Designing a minibinder against a Sphingomonas HPt domain-containing protein

The site on this HPt domain-containing protein from Sphingomonas poses a problem of mixed chemistry. Its helices display methionines, leucines and isoleucines among acidic, basic and neutral polar side chains, so a binder has to cover greasy surface while accommodating groups that are normally surrounded by water.

Target sequence: MPTFQPNAGAVVAADTQKTIAALDGALLDSMRMCMSFIEATQGSDLPAARSQKVLHSLSTGIASVVAGRSQVVSAIRHLNAIKQGSNIAPMNFGCPEGWEQMALDAGQPAPRADRPMPA

Starting binder, 75 residues: SSEDRDNREHVRESFRAADRIAQDFERTGDAERALREIRELMDRVRRRGGKKAPQILQVLSLLEPFFRAQAEDQR

Here is the predicted structure of the unmutated complex.
Amino acid sequence: MPTFQPNAGAVVAADTQKTIAALDGALLDSMRMCMSFIEATQGSDLPAARSQKVLHSLSTGIASVVAGRSQVVSAIRHLNAIKQGSNIAPMNFGCPEGWEQMALDAGQPAPRADRPMPA
Amino acid sequence: SSEDRDNREHVRESFRAADRIAQDFERTGDAERALREIRELMDRVRRRGGKKAPQILQVLSLLEPFFRAQAEDQR
Repeated sequence: MPTFQPNAGAVVAADTQKTIAALDGALLDSMRMCMSFIEATQGSDLPAARSQKVLHSLSTGIASVVAGRSQVVSAIRHLNAIKQGSNIAPMNFGCPEGWEQMALDAGQPAPRADRPMPA
Repeated sequence: SSEDRDNREHVRESFRAADRIAQDFERTGDAERALREIRELMDRVRRRGGKKAPQILQVLSLLEPFFRAQAEDQR
């Protein structure tokens, strides 16, 4: 049976929460970048083919981050399985086993409320 | 022209609405509400139409799957 110190589990859980929140914030900001780019180019002489190259690259990057986020979620599921077979199985850290439970509690992605929209 | 001004305003209004949905989600974490609201915004853009509607929908189509995945994760 794997043996862990209880405070080590809490640190992993906190860093897991921060990791998912950062990925979600990056995804929302990337989508905001698409919006600000379109607004910035309205009425410009920029050819539509050039602007679509930018939007395509951003869209492809967003899809890659979504795929990466899926792998982090998979890692969290593996962490929950490890915890369930260990000395700390009865403990609740709110994140590795709280992925399903955290749907209500961790409805807070990284705070981005004061991020400026570009001019 | 008046049409060009209306088209630019349509983009601004739609993206500000999308950003409000995103800000509310960041504050509350309510992915089901964000998903419902972004789908309603997309429907409003489709119904209104106009020259810029395809470009607006291109961006909103990135947000909808993001909120859908969040809502699925919360279940």

The binder meets the target with its first and third helices. Each trial alters the incumbent, meaning the best design so far, and is judged against it. Every structure and every effect on binding described here is computed rather than measured.

Q: What does Ala18Ser do in the binder's first helix?

A: It is predicted to be severely damaging, and the starting design remains the incumbent. Ala18 only grazes target Met35, yet with serine the binder can no longer be placed reliably. A hydroxyl may be unwelcome beside methionine, or serine may destabilize the helix, but so light a contact hardly explains the size of the loss.

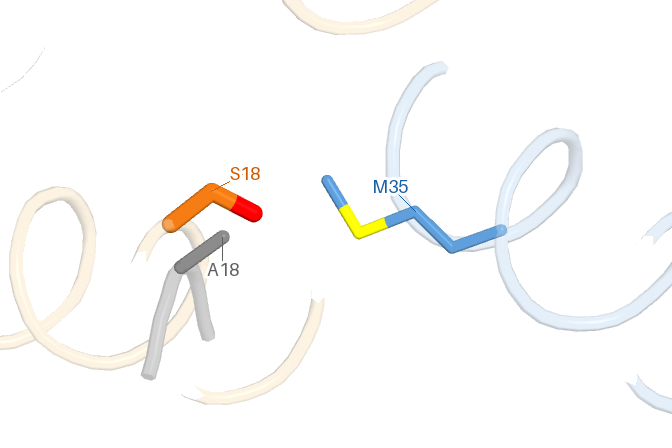
Ala18Ser beside target Met35, with the old side chain in gray, the new one in orange and the target in blue. In every panel, a dashed line is a polar contact in that particular model; the text goes by what most predictions agree on, which may be fewer bonds.

Q: How do Arg8Asp, Phe15Gln and Asp73Arg fare together?

A: The combination is predicted to be highly damaging and is dropped. In the incumbent, Arg8 rests on target Gln42, Phe15 covers target Met35, Ile38 and Glu39, and Asp73 forms a salt bridge with target Arg69. The variant has no dependable binding pose. Two charges reverse and an aromatic ring disappears at once, so no single change can take the blame.

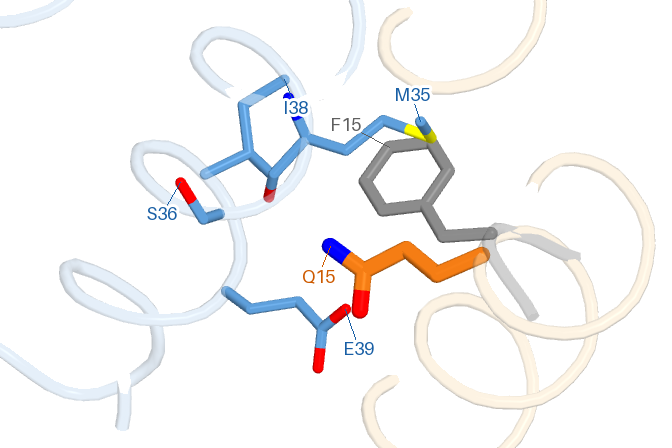
Phe15Gln, with the variant laid onto the earlier pose, near target Met35, Ser36, Ile38 and Glu39.

Q: What follows from Gln70Arg in the third helix?

A: This change is predicted to be tolerated, with no gain, so the incumbent stays. A hydrogen bond to target Asp24 becomes a salt bridge, but the arginine also lies against the positively charged target Arg69. The pose shifts, and binder Asp73 leaves target Trp99. Attraction and repulsion may roughly cancel.

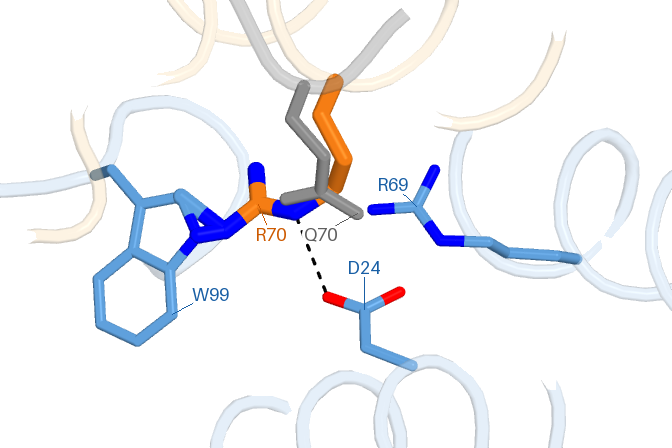
Gln70Arg with target Asp24, Arg69 and Trp99.

Q: And Gln55Glu, earlier in the same helix?

A: It is predicted to be tolerated and is not kept. Although the pose moves, both side chains lean on target Ile38. Their similar shapes presumably serve that contact equally, and the new charge finds no partner.

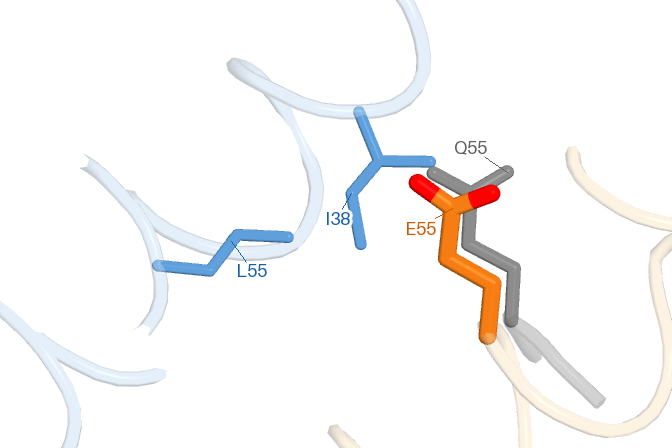
Gln55Glu near target Ile38 and Leu55.

Q: What is the effect of Pro65Arg, midway along the third helix?

A: The change is predicted to be advantageous and gives a new incumbent. Proline has no steady target contact, whereas arginine lies across target Ala63 and Val66. Binder Gln58 gains a hydrogen bond to target Ser59, and binder Leu62 and Asp73 reach target Ile62 and Val73, respectively. Binder Gln55 loses target Ile38, and Asp73 loses target Trp99. The benefit may come from arginine's long aliphatic stem, from relieving the helix of a proline, or both.

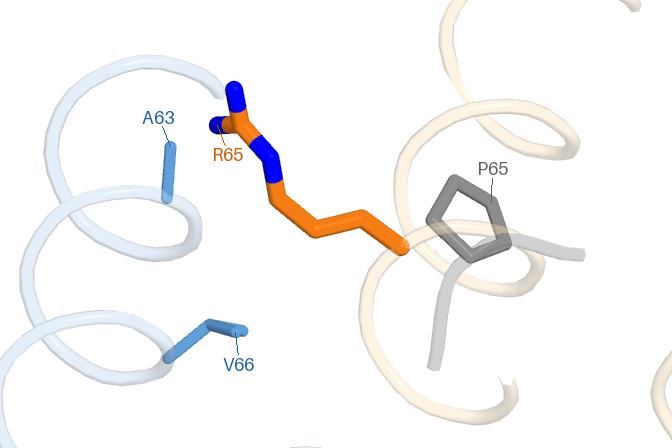
Pro65Arg with target Ala63 and Val66.

Q: Does Gln74Asn, near the binder's C-terminus, make a difference?

A: It is predicted to be neutral, and glutamine stays. Neither amide holds a lasting contact with the target, which probably makes the length unimportant.

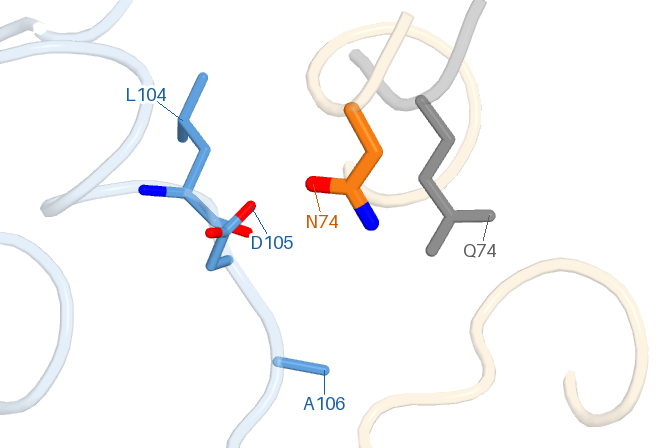
Gln74Asn with target Leu104, Asp105 and Ala106.

Q: What about the same shortening at another position, Gln70Asn?

A: Here it is predicted to be advantageous, and Asn70 is carried forward. In the incumbent, Gln70 hydrogen-bonds to target Asp24 and Arg69, while asparagine keeps only the bond to Arg69. A shorter side chain may give up less freedom on binding, but the contacts alone do not explain the gain.

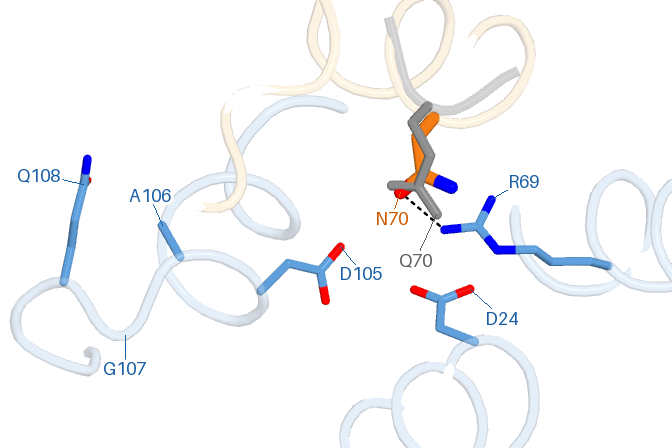
Gln70Asn with target Asp24, Arg69 and Asp105 through Gln108.

Q: How does Glu72Gln fare late in the third helix?

A: Removing this charge is predicted to be tolerated, and the incumbent stands. Either side chain only brushes target Arg77, suggesting that the glutamate's charge contributes little.

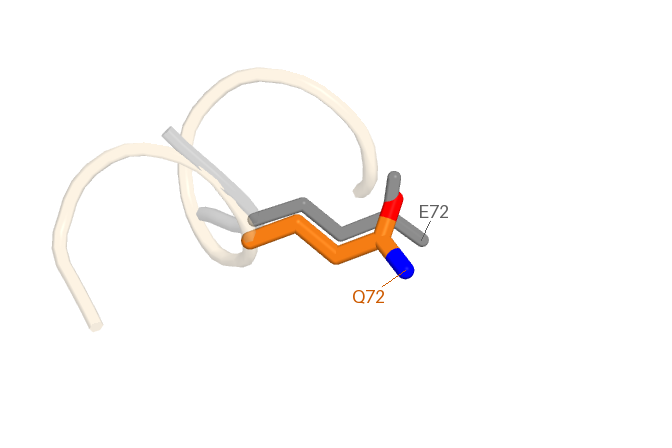
Glu72Gln, with no target residue close enough to be drawn.

Q: What does Gln58Glu do in the third helix?

A: It is predicted to be tolerated but is not adopted. Glutamate keeps the hydrogen bond to target Ser59, adds one to target Gln52 and settles against target Leu55. Binder Leu62 gains target Ala63, while binder Arg65 loses target Val66. The cost of stripping water from a carboxylate may offset the added contacts.

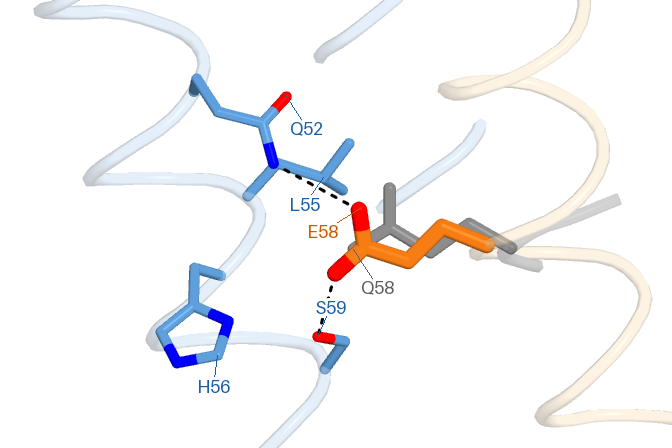
Gln58Glu among target Gln52, Leu55, His56 and Ser59.

Q: What happens when Phe15Gln, Gln58Glu and Arg65Val come together?

A: The set is predicted to be severely damaging and is discarded. Gln15 keeps target Met35 but loses Ile38 and Glu39, and Val65 scarcely reaches target Val66. Glu58 hydrogen-bonds to target Gln52, His56 and Ser59, and binder Arg12 gains a salt bridge to target Glu39, without rescuing the design. Since Gln58Glu alone is tolerated, suspicion falls on the other two changes. Phe15Gln appears in two badly damaged variants, though neither isolates it.

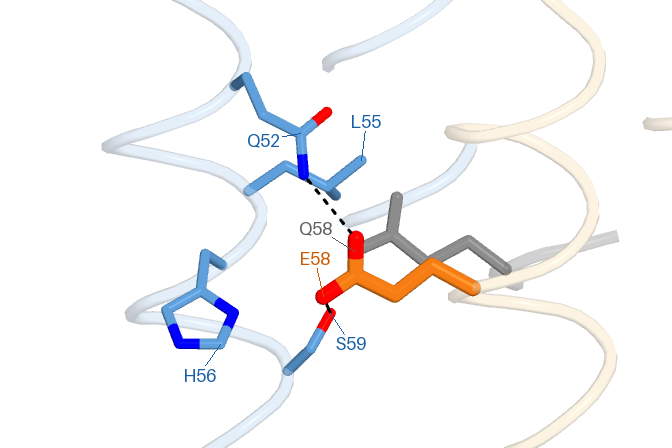
Gln58Glu within the triple change, with target Gln52, Leu55, His56 and Ser59.

Q: How does Val11Ile affect the first helix's fit?

A: The extra carbon is predicted to be tolerated, and valine is retained. Isoleucine keeps target Gln42 and also reaches target Ile38, but binder Lys52 slips off Gln42. This looks like an even trade.

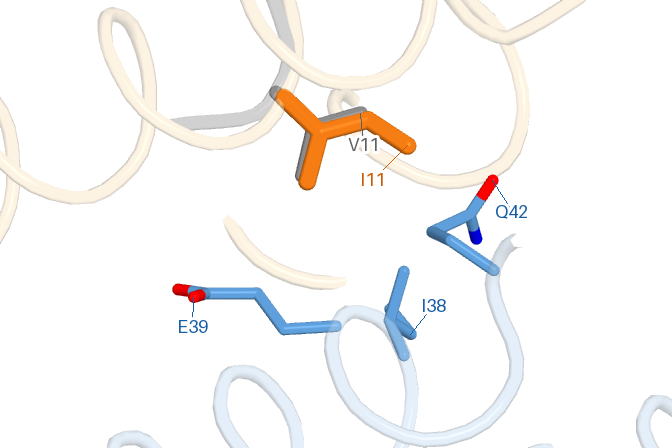
Val11Ile near target Ile38, Glu39 and Gln42.

Q: What comes of Lys52Arg, Leu63Phe and Asp73Ala, all in the third helix?

A: Together they are predicted to be advantageous, and all three enter the incumbent. Leu63 contacts target Met31, whereas Phe63 spans both Met31 and Met35. Ala73 gives up the salt bridge to target Arg69 but retains target Val73 and a backbone hydrogen bond to target Arg77. Arg52 touches target Gln42 more lightly than lysine does, and binder Phe25 gains target Leu28. Aromatic rings pair well with methionine, which makes Phe63 a plausible contributor, but the trial cannot separate the three.

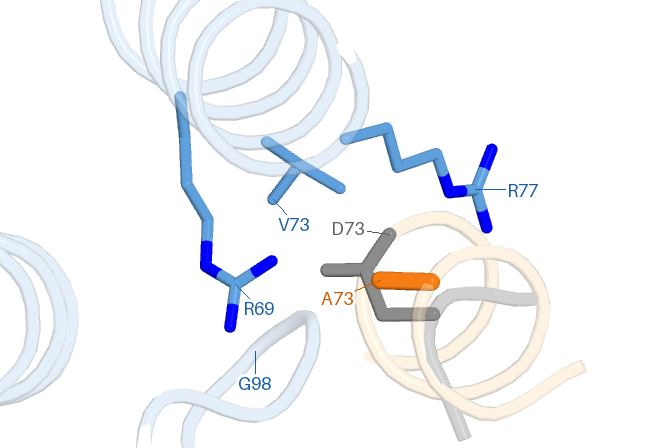
Asp73Ala with target Arg69, Val73, Arg77 and Gly98.

Q: What is the result of Leu62Gly in the same helix?

A: It is predicted to be damaging, so leucine stays. Leu62 nestles against target Met31, Ser59 and Ile62, while glycine retains only a faint touch on Met31. Losing the side chain probably leaves a gap in the interface and may also loosen the helix.

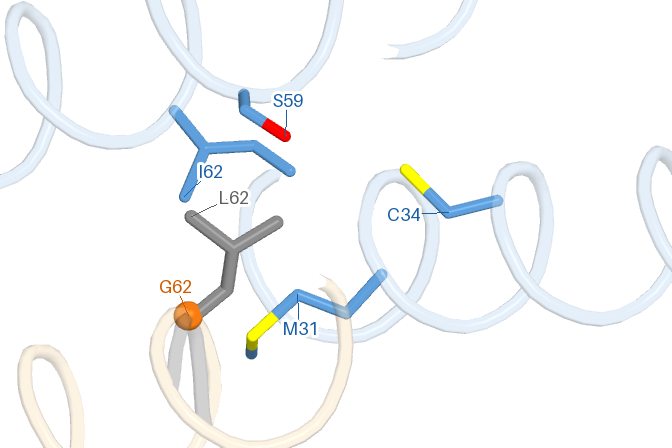
Leu62Gly with target Met31, Cys34, Ser59 and Ile62.

Q: And Gly29Ala, in the loop after the first helix?

A: Alanine is predicted to be tolerated there, without displacing the incumbent. Glycine's glancing contact with target Ala103 disappears, as does the contact between binder Phe25 and target Leu28. Neither seems to carry much weight.

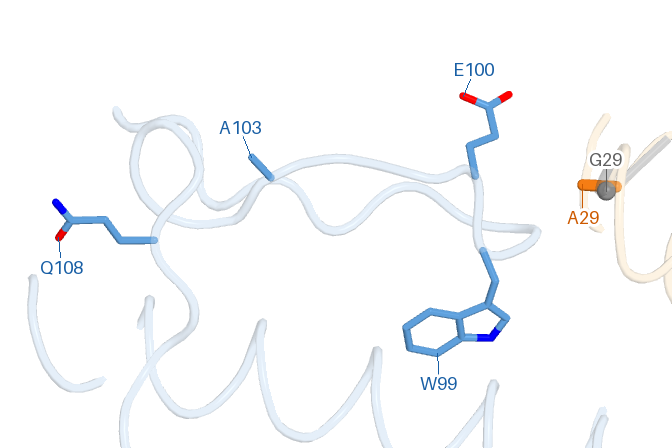
Gly29Ala with target Trp99, Glu100, Ala103 and Gln108.

Q: What does Arg75Gln do at the binder's C-terminus?

A: This change is predicted to be neutral and is left out. Both residues merely skim target Arg77, so there is probably little repulsion to relieve.

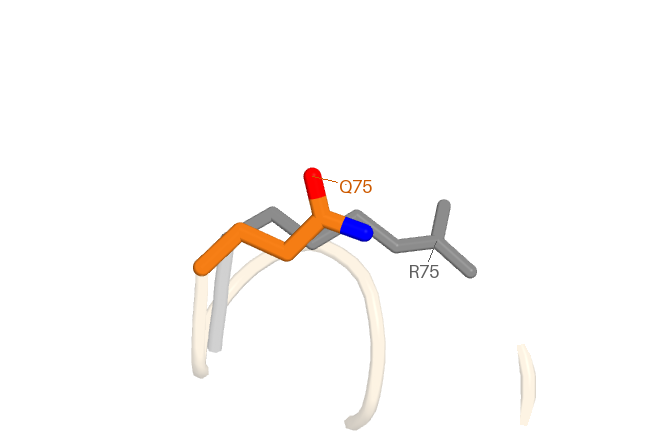
Arg75Gln, with no target residue near enough to show.

Q: How does Asn70Lys compare with the incumbent?

A: Lysine is predicted to be damaging, and Asn70 remains. It forms salt bridges with target Asp24 and Glu97, and binder Phe63 gains target Leu28, but the hydrogen bond to target Arg69 gives way to a close pairing of positive charges. As with arginine at this position, repulsion from Arg69 may undercut the value of the new ion pairs.

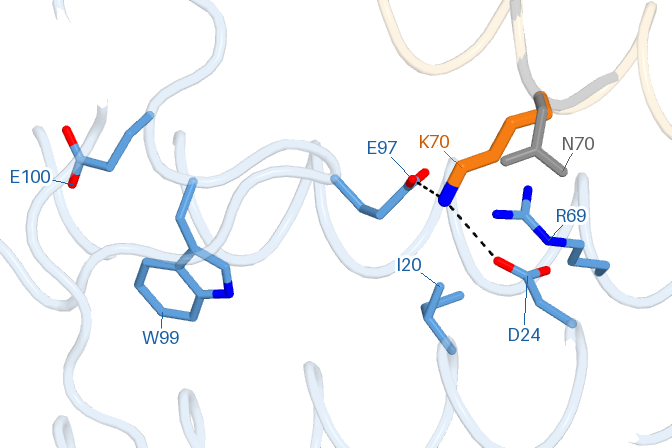
Asn70Lys amid target residues including Asp24, Arg69 and Glu97.

Q: What follows from Arg52His, early in the third helix?

A: It is predicted to be tolerated, leaving the incumbent in place. Histidine turns a marginal contact with target Gln42 into a hydrogen bond. At the edge of the interface, that bond may be worth little more than one to water.

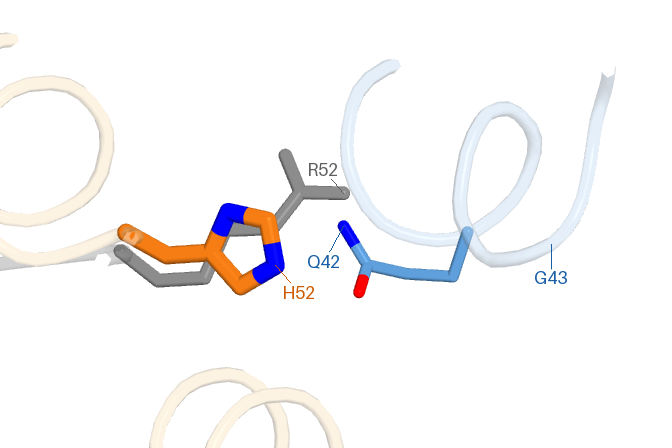
Arg52His beside target Gln42 and Gly43.

The best design overall carries Lys52Arg, Leu63Phe, Pro65Arg, Gln70Asn and Asp73Ala. It is predicted to be far better than the start, and its interface is modelled with confidence.

Final binder sequence: SSEDRDNREHVRESFRAADRIAQDFERTGDAERALREIRELMDRVRRRGGKRAPQILQVLSLFERFFRANAEAQR

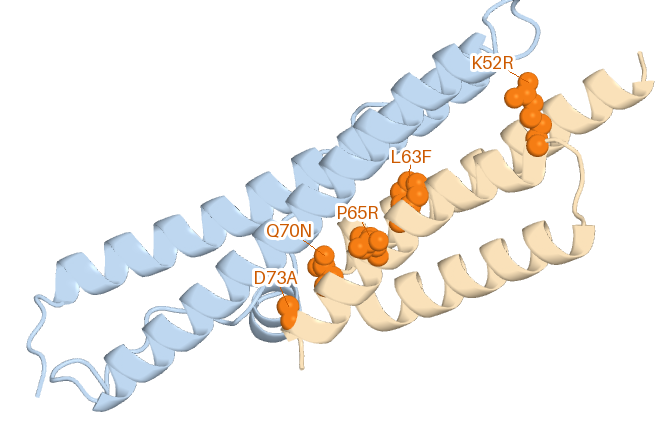
The whole final complex, with the target in pale blue, the binder in pale orange and side chains that differ from the start as orange spheres.

The predictions favor a binder that covers the target's methionine-rich patch with substantial nonpolar side chains. Binder Phe15, Val59, Leu62, Phe63 and Phe66 together cover target Leu27, Leu28, Met31, Cys34, Met35, Ile38 and Ile62. Alongside, binder Asp19 and Glu26 form salt bridges with target Arg32, although these two positions, like 59 and 66, are untested. At binder position 65, arginine reaching target Ala63 and Val66 is preferred to proline. At position 70, the best of the residues tried is asparagine, a short neutral amide that bonds to target Arg69.

The predictions argue against serine at binder position 18, glycine at 62 and lysine at 70, and, less directly, against replacing Phe15 with glutamine. The single changes tried at binder positions 11, 29, 52, 55, 58, 72, 74 and 75 matter little. Extra hydrogen bonds or salt bridges do not reliably improve predicted binding here, so the favored course is to preserve the nonpolar cover and avoid adding positive charge beside target Arg69.